User: A histidine in a loop, close to a cysteine, marks a site on a bacterial iron-binding zinc finger CDGSH type domain-containing protein. What suits a 65-residue minibinder to this surface?

Target: MPKKQYRDYRGQAITIRFEPGRCIHAEECVKGAPAVFDAERRPWIDPDGDGADHVAAVIMRCPTGALQFERLDGGEAEPDAARCRVRVVEDGPLYVTGNLSLSHSGGERRMEKRVALCRCGASKNKPFCDNSHIETGFTDPAKVERTEEALEDDPGPGSLELSPAPDGPMLFTGPVLIQDGRGEACQVKSKGAFCRCGASGNKPFCDGSHRKVGFTAP

Starting binder: DKLELMIRAQYLFQRNRLQAFRGDKKALKELLKLYEEIMKEDFDPDVKKMIRDMYEFFKELMKKR

This is the structural model for those sequences.
């Protein structure tokens, strides 16, 4: 399958962008706006199938950024989130939200608001999750040690820079709240490294295990 | 159009891969429909072969589950 392929679906009030390589079938779209998102229809997305405010709200529930939108009616754009959060998904990826700057292969940076990051080591679309963790049987209870800094449930304002280290972890810089699999606030950090090889003994954080397992990735 | 078919097919392919891995036998039926649709279009033989190989892979996977 071609990488980074997407299509814009233009309606009267809203344009919807869909990037299938980033879709992990969370199904928020088909459940929340079935008149807009219908896999049995051609084209499968009809941006005029519901009110643009509702469509925008449904799209923002997508954890991966596979769906994006542009308002044509002067309505509210997807906001720049003042605070960044990482939720560790049990047996799955990291869900990251906020004002995100992500570099990936080729070194160019993309501005993102919602991404799902591979941490199992097996994605065919790294750094993004593609559900390979299910096929490889990746497991992690998504327990994160709680620290005193997380007591106020607020990392402070700021953007988060995400940069994969070649053959290594996802490096991060900027204020971020780390949440466990239940969504509980566990840590507030301003820099560090997330495991993306699947083998860390200190998940979700890197502990150097990527070297031991011969992990490769750009 | 050909782009829409590919975009929709990628969505359905990835959904059906997940469903098949979880033992949902309807996924093979949907993959067959997708394969038949792709084969009607003027795609490169490499693309058509890839889809056929994926169908056969999931067919064998479903036998083991």
């Amino acid at each position: 399958m071609p990488k980074k392929q997407y299509r814009d679906y233009r309606g009267q009030a809203i344009t919807i962008r869909f990037e299938p390589g980033r879709c992990i079938h969370a199904e928020e779209c088909v459940k929340g706006a079935p008149a807009v998102f219908d896999a049995e229809r051609r084209p499968w997305i009809d941006p005029d199938g519901d009110g643009a405010d509702h469509v925008a709200a449904v799209i923002m529930r997508c954890p991966t950024g596979a769906l994006q939108f542009e308002r044509l009616d002067g309505g509210e754009a997807e906001p720049d989130a003042a605070r960044c959060r990482v939720r560790v998904v049990e047996d799955g990826p990291l869900y990251v939200t906020g004002n995100l700057s992500l570099s990936h292969s080729g070194g160019e940076r993309r501005m993102e608001k919602r991404v799902a990051l591979c941490r199992c080591g097996a994605s065919k679309n790294k750094p993004f999750c593609d559900n390979s963790h299910i096929e490889t049987g990746f497991t992690d209870p998504a327990k994160v040690e709680r620290t005193e800094e997380a007591l106020e449930d607020d990392p402070g304002p700021g953007s988060l820079e995400l940069s994969p280290a070649p053959d290594g972890p996802m490096l991060f810089t900027g204020p971020v709240l780390i949440q466990d699999g239940r969504g509980e606030a566990c840590q507030v950090k301003s820099k560090g490294a997330f495991c993306r090889c699947g083998a860390s003994g200190n998940k979700p954080f890197c502990d150097g295990s990527h070297r031991k397992v011969g992990f490769t990735a750009p | 159009d050909k782009l829409e078919l590919m975009i929709r097919a990628q969505y359905l392919f990835q959904r059906n891969r997940l469903q098949a891995f979880r033992g949902d036998k309807k996924a093979l039926k949907e993959l067959l429909k997708l394969y038949e649709e792709i084969m009607k279009e003027d795609f490169d033989p490499d693309v058509k072969k890839m889809i056929r190989d994926m169908y056969e892979f999931f067919k064998e996977l479903m036998k083991k589950r």

Expert: Comparing each mutant with the parent sequence, the best design so far, offers clues. All structures are computed, and every effect on binding reflects a calculated interface score rather than an experiment.

User: What does F13→W do?

Expert: F13 lies in the binder's first helix, with no assignable contacts because the starting design has no reliable placement on the target. The mutant is inferior by the score. It too lacks a dependable pose, so contacts cannot explain the difference.

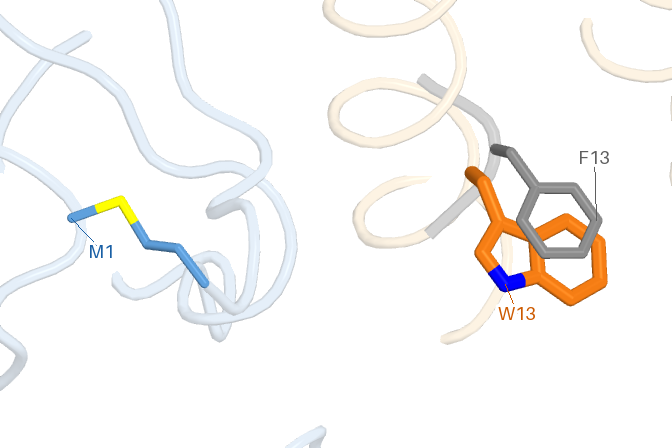
F13→W is shown with target M1, with the old side chain gray, the new one orange and the target blue. Dashes in these pictures mark polar contacts in a single prediction; a bond that most other predictions lack is treated as absent in the text.

User: And E4→D/F57→M?

Expert: These lie in helices 1 and 3, neither with established contacts. Predicted affinity increases, and this becomes the parent sequence. The binder now has a credible pose, with D4 resting against target R7 and P43 and hydrogen bonding to target Y9 and the W44 backbone. M57 finds no consistent partner. The shorter acid may fit that polar patch, but neither replacement is tested alone.

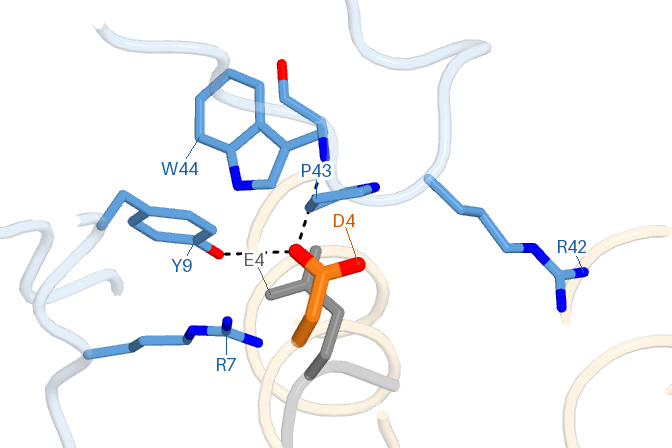
E4→D is shown with target R7, Y9, R42, P43 and W44.

User: What about D1→E/Y11→T?

Expert: D1, at the binder's tip, forms a salt bridge with target R7. Y11, in helix 1, nestles among target F18, C23, H25, A39 and W44, and its backbone hydrogen bonds to H25. Predicted affinity decreases sharply, and the pose becomes uncertain. Threonine probably cannot fill the space of the aromatic ring, though D1→E may contribute.

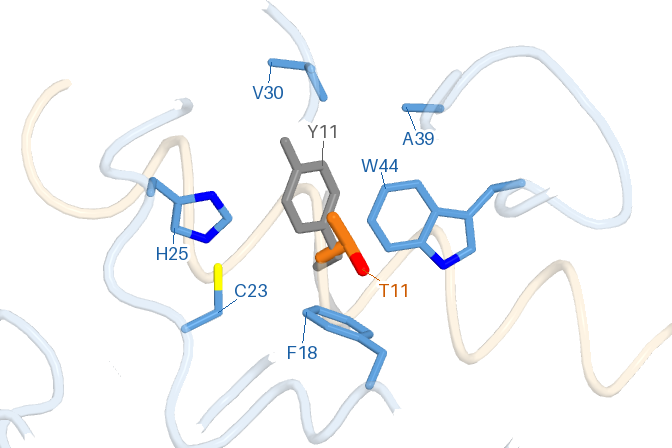
Y11→T is overlaid on the parent pose among target F18, C23, H25, V30, A39 and W44.

User: How does R15→T fare?

Expert: R15, in helix 1, leans on target H25 and shares a backbone hydrogen bond with it. This mutant is far inferior by the score and cannot be placed reliably. Threonine branches close to the backbone and is a poor helix former, so it may distort this stretch.

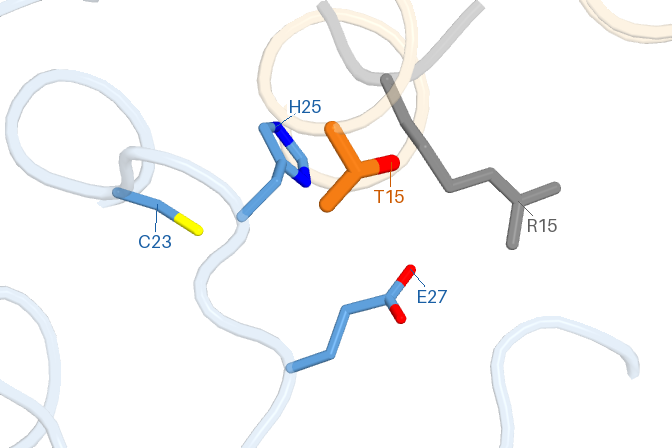
R15→T is overlaid on the parent pose near target C23, H25 and E27.

User: What happens with D4→A/I7→M?

Expert: D4 hydrogen bonds to target Y9 and the W44 backbone, while I7, a helical turn away, contacts target Q5, Y6, F18 and P20. Predicted affinity decreases greatly, leaving no trustworthy pose. Alanine cannot make the acid's hydrogen bonds, and flexible methionine may fit less snugly than isoleucine. Either or both could be responsible.

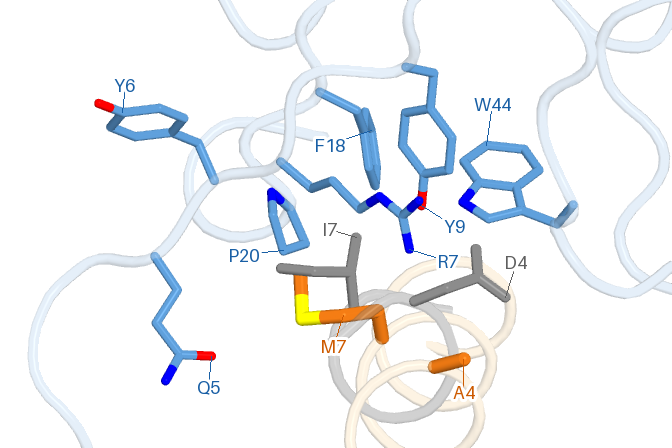
D4→A/I7→M is overlaid on the parent pose with target Q5, Y6, R7, Y9, F18, P20 and W44.

User: And M54→Q?

Expert: M54, in helix 3, only grazes target M1. The mutant is far superior by the score and becomes the parent sequence. Q54 lies against target K124 and hydrogen bonds to target D130. Binder R17 gains a hydrogen bond to the D130 backbone, and binder M50 and M57 meet target N125 and K124, respectively. A salt bridge between binder E41 and target R42 is lost. The gain may reflect this broader engagement more than the amide itself.

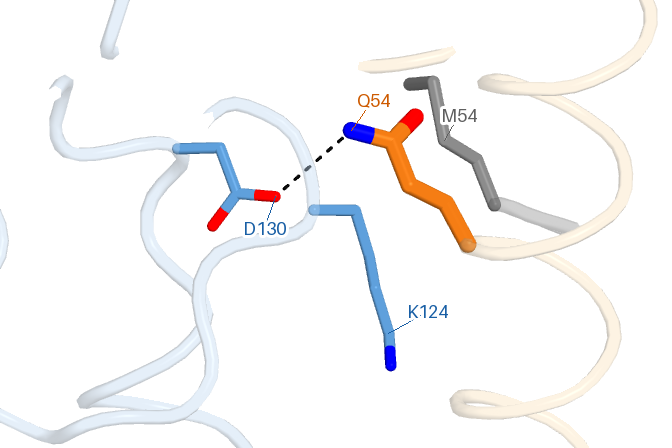
M54→Q is shown with target K124 and D130, with the old binder overlaid on the new pose.

User: What does L61→N do?

Expert: L61, late in helix 3, touches target E135 and T136. Predicted affinity increases, so the replacement joins the parent sequence. N61 keeps the E135 contact, and binder M57 and F58 now reach that glutamate too. Binder R17 gains a hydrogen bond to target S132, while binder L18 loosens from target I134. A small polar side chain plausibly suits this acidic edge better than leucine.

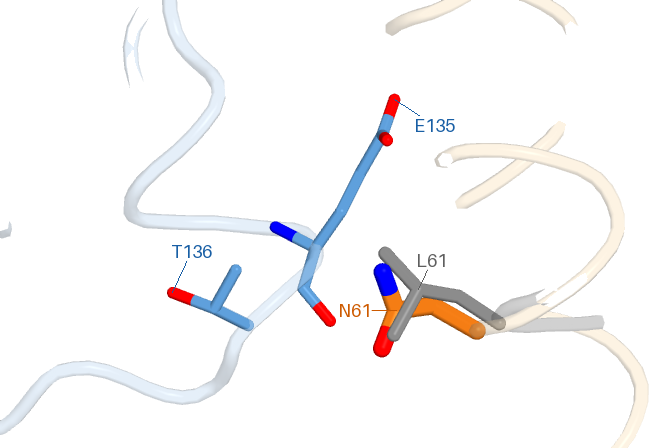
L61→N is shown beside target E135 and T136.

User: How about L3→N?

Expert: L3, early in helix 1, rests on target R7. The score is essentially unchanged, and the parent sequence stays. N3 only brushes R7, and binder D4 loses its salt bridge to that arginine, suggesting that neither contact is decisive.

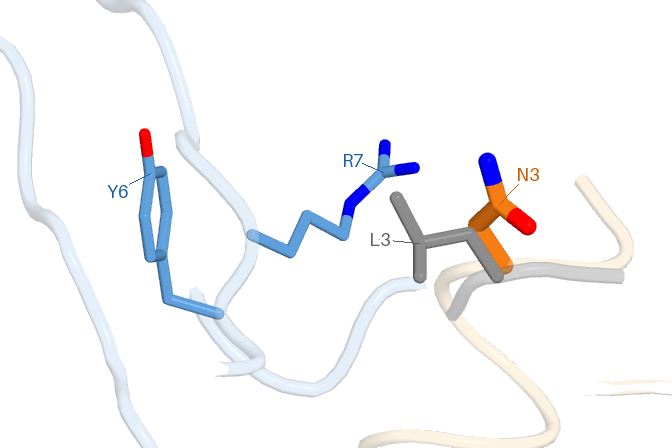
L3→N is shown near target Y6 and R7.

User: And Q14→R/R15→K?

Expert: In helix 1, Q14 makes marginal contact with target H25 and D130, and R15 lies against H25. Predicted affinity holds about level, so neither replacement is kept. R14 hydrogen bonds to the target P20 backbone, and K15 preserves the H25 contacts. Binder L3 picks up target K4, while binder V47 leaves target Q5. These small changes may offset each other.

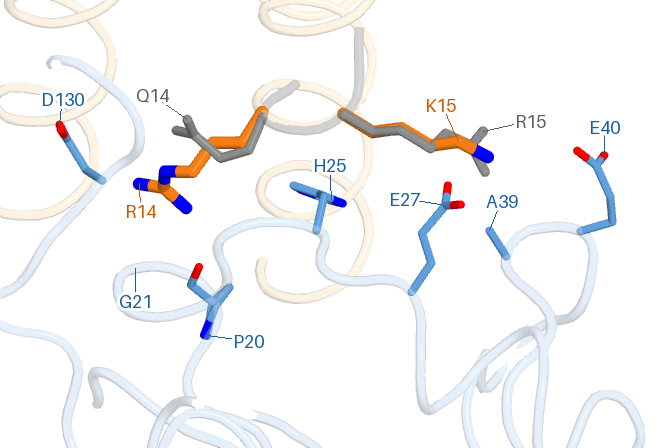
Q14→R/R15→K is shown with target P20, G21, H25, E27, A39, E40 and D130.

User: What about Q54→M/M57→F, restoring two starting residues?

Expert: Q54 touches target K124 and hydrogen bonds to target D130, while M57 contacts target K124, S132 and E135. The mutant roughly ties with the parent sequence, which is retained. M54 meets K124 and D130 without the hydrogen bond, F57 additionally reaches target A122 and T136, and binder R17 gains a salt bridge with D130. Some packing by binder R17 and M50 is lost. The ring's wider reach may compensate, so glutamine at 54 appears dispensable in this setting.

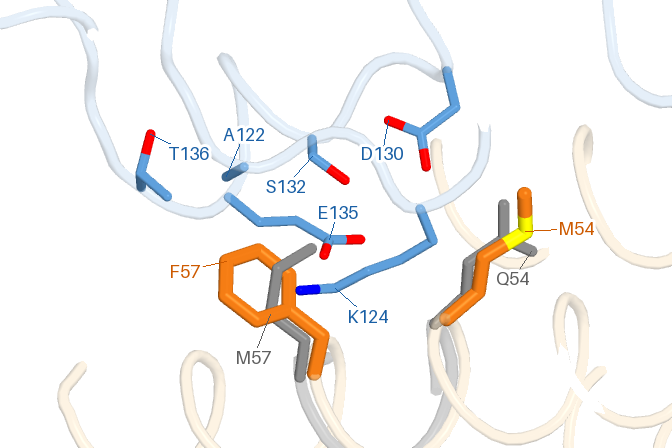
Q54→M/M57→F is shown with target A122, K124, D130, S132, E135 and T136.

User: What does R15→K do alone?

Expert: R15 has its packing and backbone hydrogen bond with target H25. Predicted affinity is about the same, and arginine stays. Lysine keeps both contacts, which suggests that arginine's guanidinium group is unnecessary.

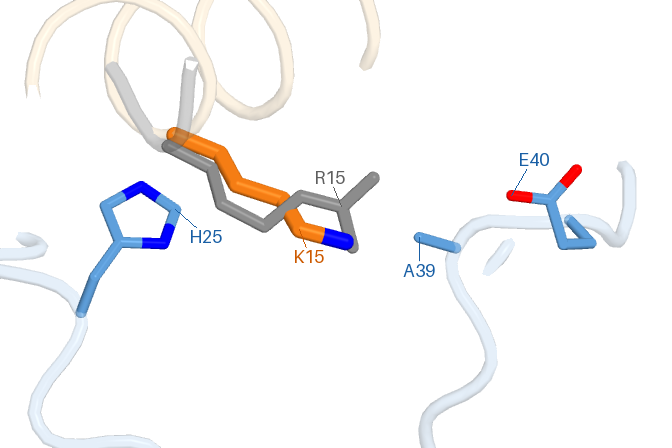
R15→K is shown near target H25, A39 and E40.

User: How does M50→L/M57→R fare?

Expert: In helix 3, M50 contacts target K124 and N125, and M57 contacts target K124, S132 and E135. The pair is inferior by the score. L50 keeps the same partners. R57 hydrogen bonds to the target A122 backbone but puts its positive charge beside K124 and no longer meets S132 or E135. Repulsion is a likely cause, although the leucine's share is not separated out.

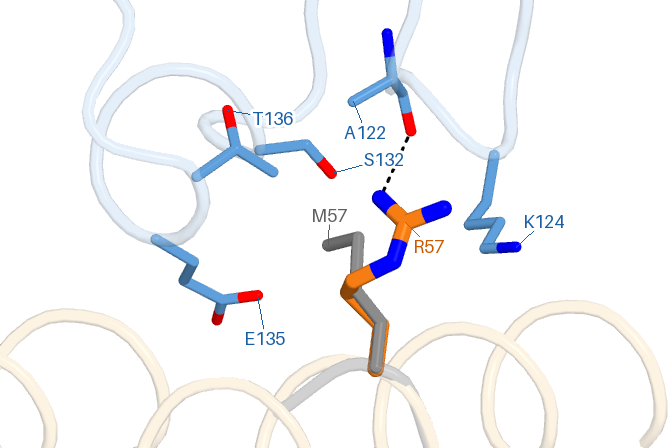
M57→R is shown with target A122, K124, S132, E135 and T136.

User: And R17→Y?

Expert: From helix 1, R17 hydrogen bonds to target S132 and the D130 backbone and forms a salt bridge with target E135. Predicted affinity decreases steeply. Y17 touches and hydrogen bonds to E135 alone. Binder M50 and D53 lose their hold on the target's K124 loop, although binder R8 gains a hydrogen bond to the target R41 backbone. Neutral tyrosine probably cannot replace arginine's charge and multiple hydrogen bond donors.

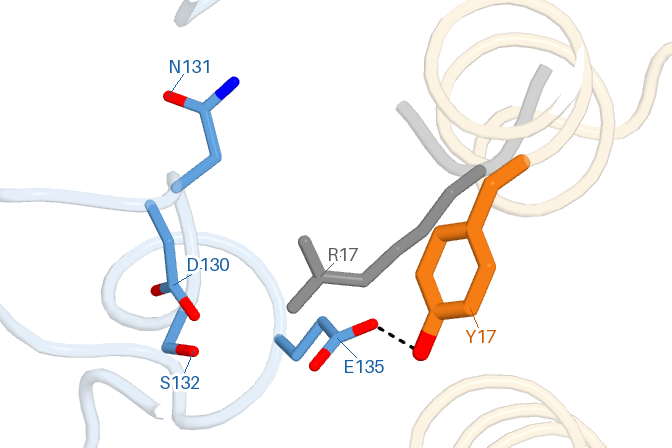
R17→Y is shown with target D130, N131, S132 and E135.

User: What happens with R15→F?

Expert: This again changes the arginine lying against target H25. The score is comparable, so the parent sequence stands. F15 retains the packing and the backbone hydrogen bond. Charge seems unimportant here, since arginine, lysine and phenylalanine all serve. Unlike threonine, all are large and unbranched at the first side-chain carbon.

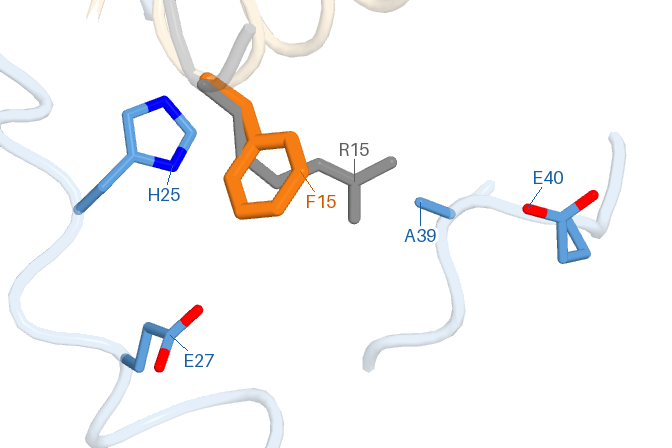
R15→F is shown near target H25, E27, A39 and E40.

User: What about Q14→S/L18→V?

Expert: Both lie in helix 1, where Q14 skims target H25 and D130, and L18 skims target H25, N131 and I134. Predicted affinity shows no clear change, and neither is adopted. S14 hydrogen bonds to H25 and V18 settles against N131 and I134, but binder M57 loses target E135, perhaps cancelling any benefit.

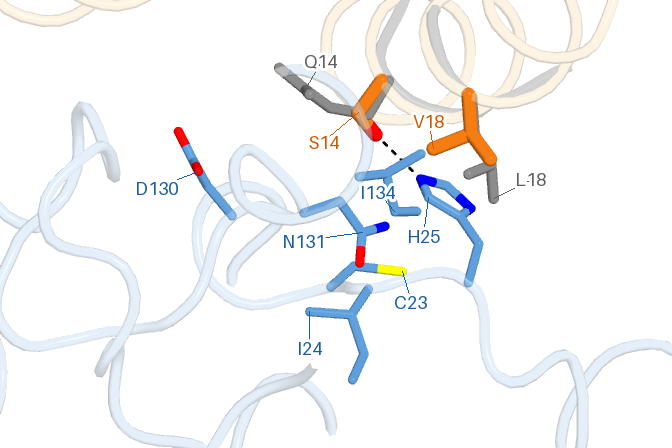
Q14→S/L18→V is shown with target C23, I24, H25, D130, N131 and I134.

User: Which design is best overall?

Expert: The one carrying E4→D/M54→Q/F57→M/L61→N. It is far superior to the start by the score, and its interface is predicted with confidence.

Its sequence: DKLDLMIRAQYLFQRNRLQAFRGDKKALKELLKLYEEIMKEDFDPDVKKMIRDQYEMFKENMKKR

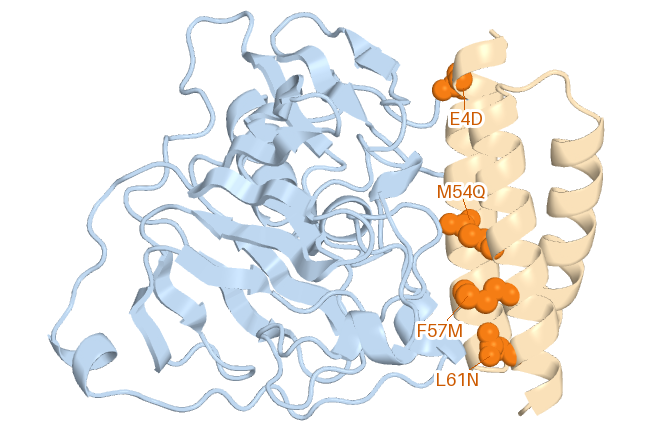
The whole complex shows the target in pale blue and the binder in pale orange, with side chains that differ from the start as orange spheres.

User: What does this target want from a binder?

Expert: The predictions favor a first helix that spans two patches. On one, binder D4 offers a short acid to target R7 and Y9, I7 offers a branched hydrophobe to target F18 and P20, and Y11 sets an aromatic ring among target F18, H25 and W44. Evidence for these three comes only from paired replacements. On the other patch, binder R17 supplies charge and hydrogen bonds to target D130, S132 and E135.

For helix 3, the predictions favor uncharged side chains facing target K124 and E135: glutamine at 54 with methionine at 57, or methionine with phenylalanine, and a small polar residue at 61. Binder positions 3, 14 and 18 tolerate the changes tried, and 15 accepts large side chains, charged or aromatic, against target H25.

They argue against threonine at 15, tyrosine at 17 and, less certainly, shrinking Y11, removing the acid at 4 or placing a positive charge beside target K124.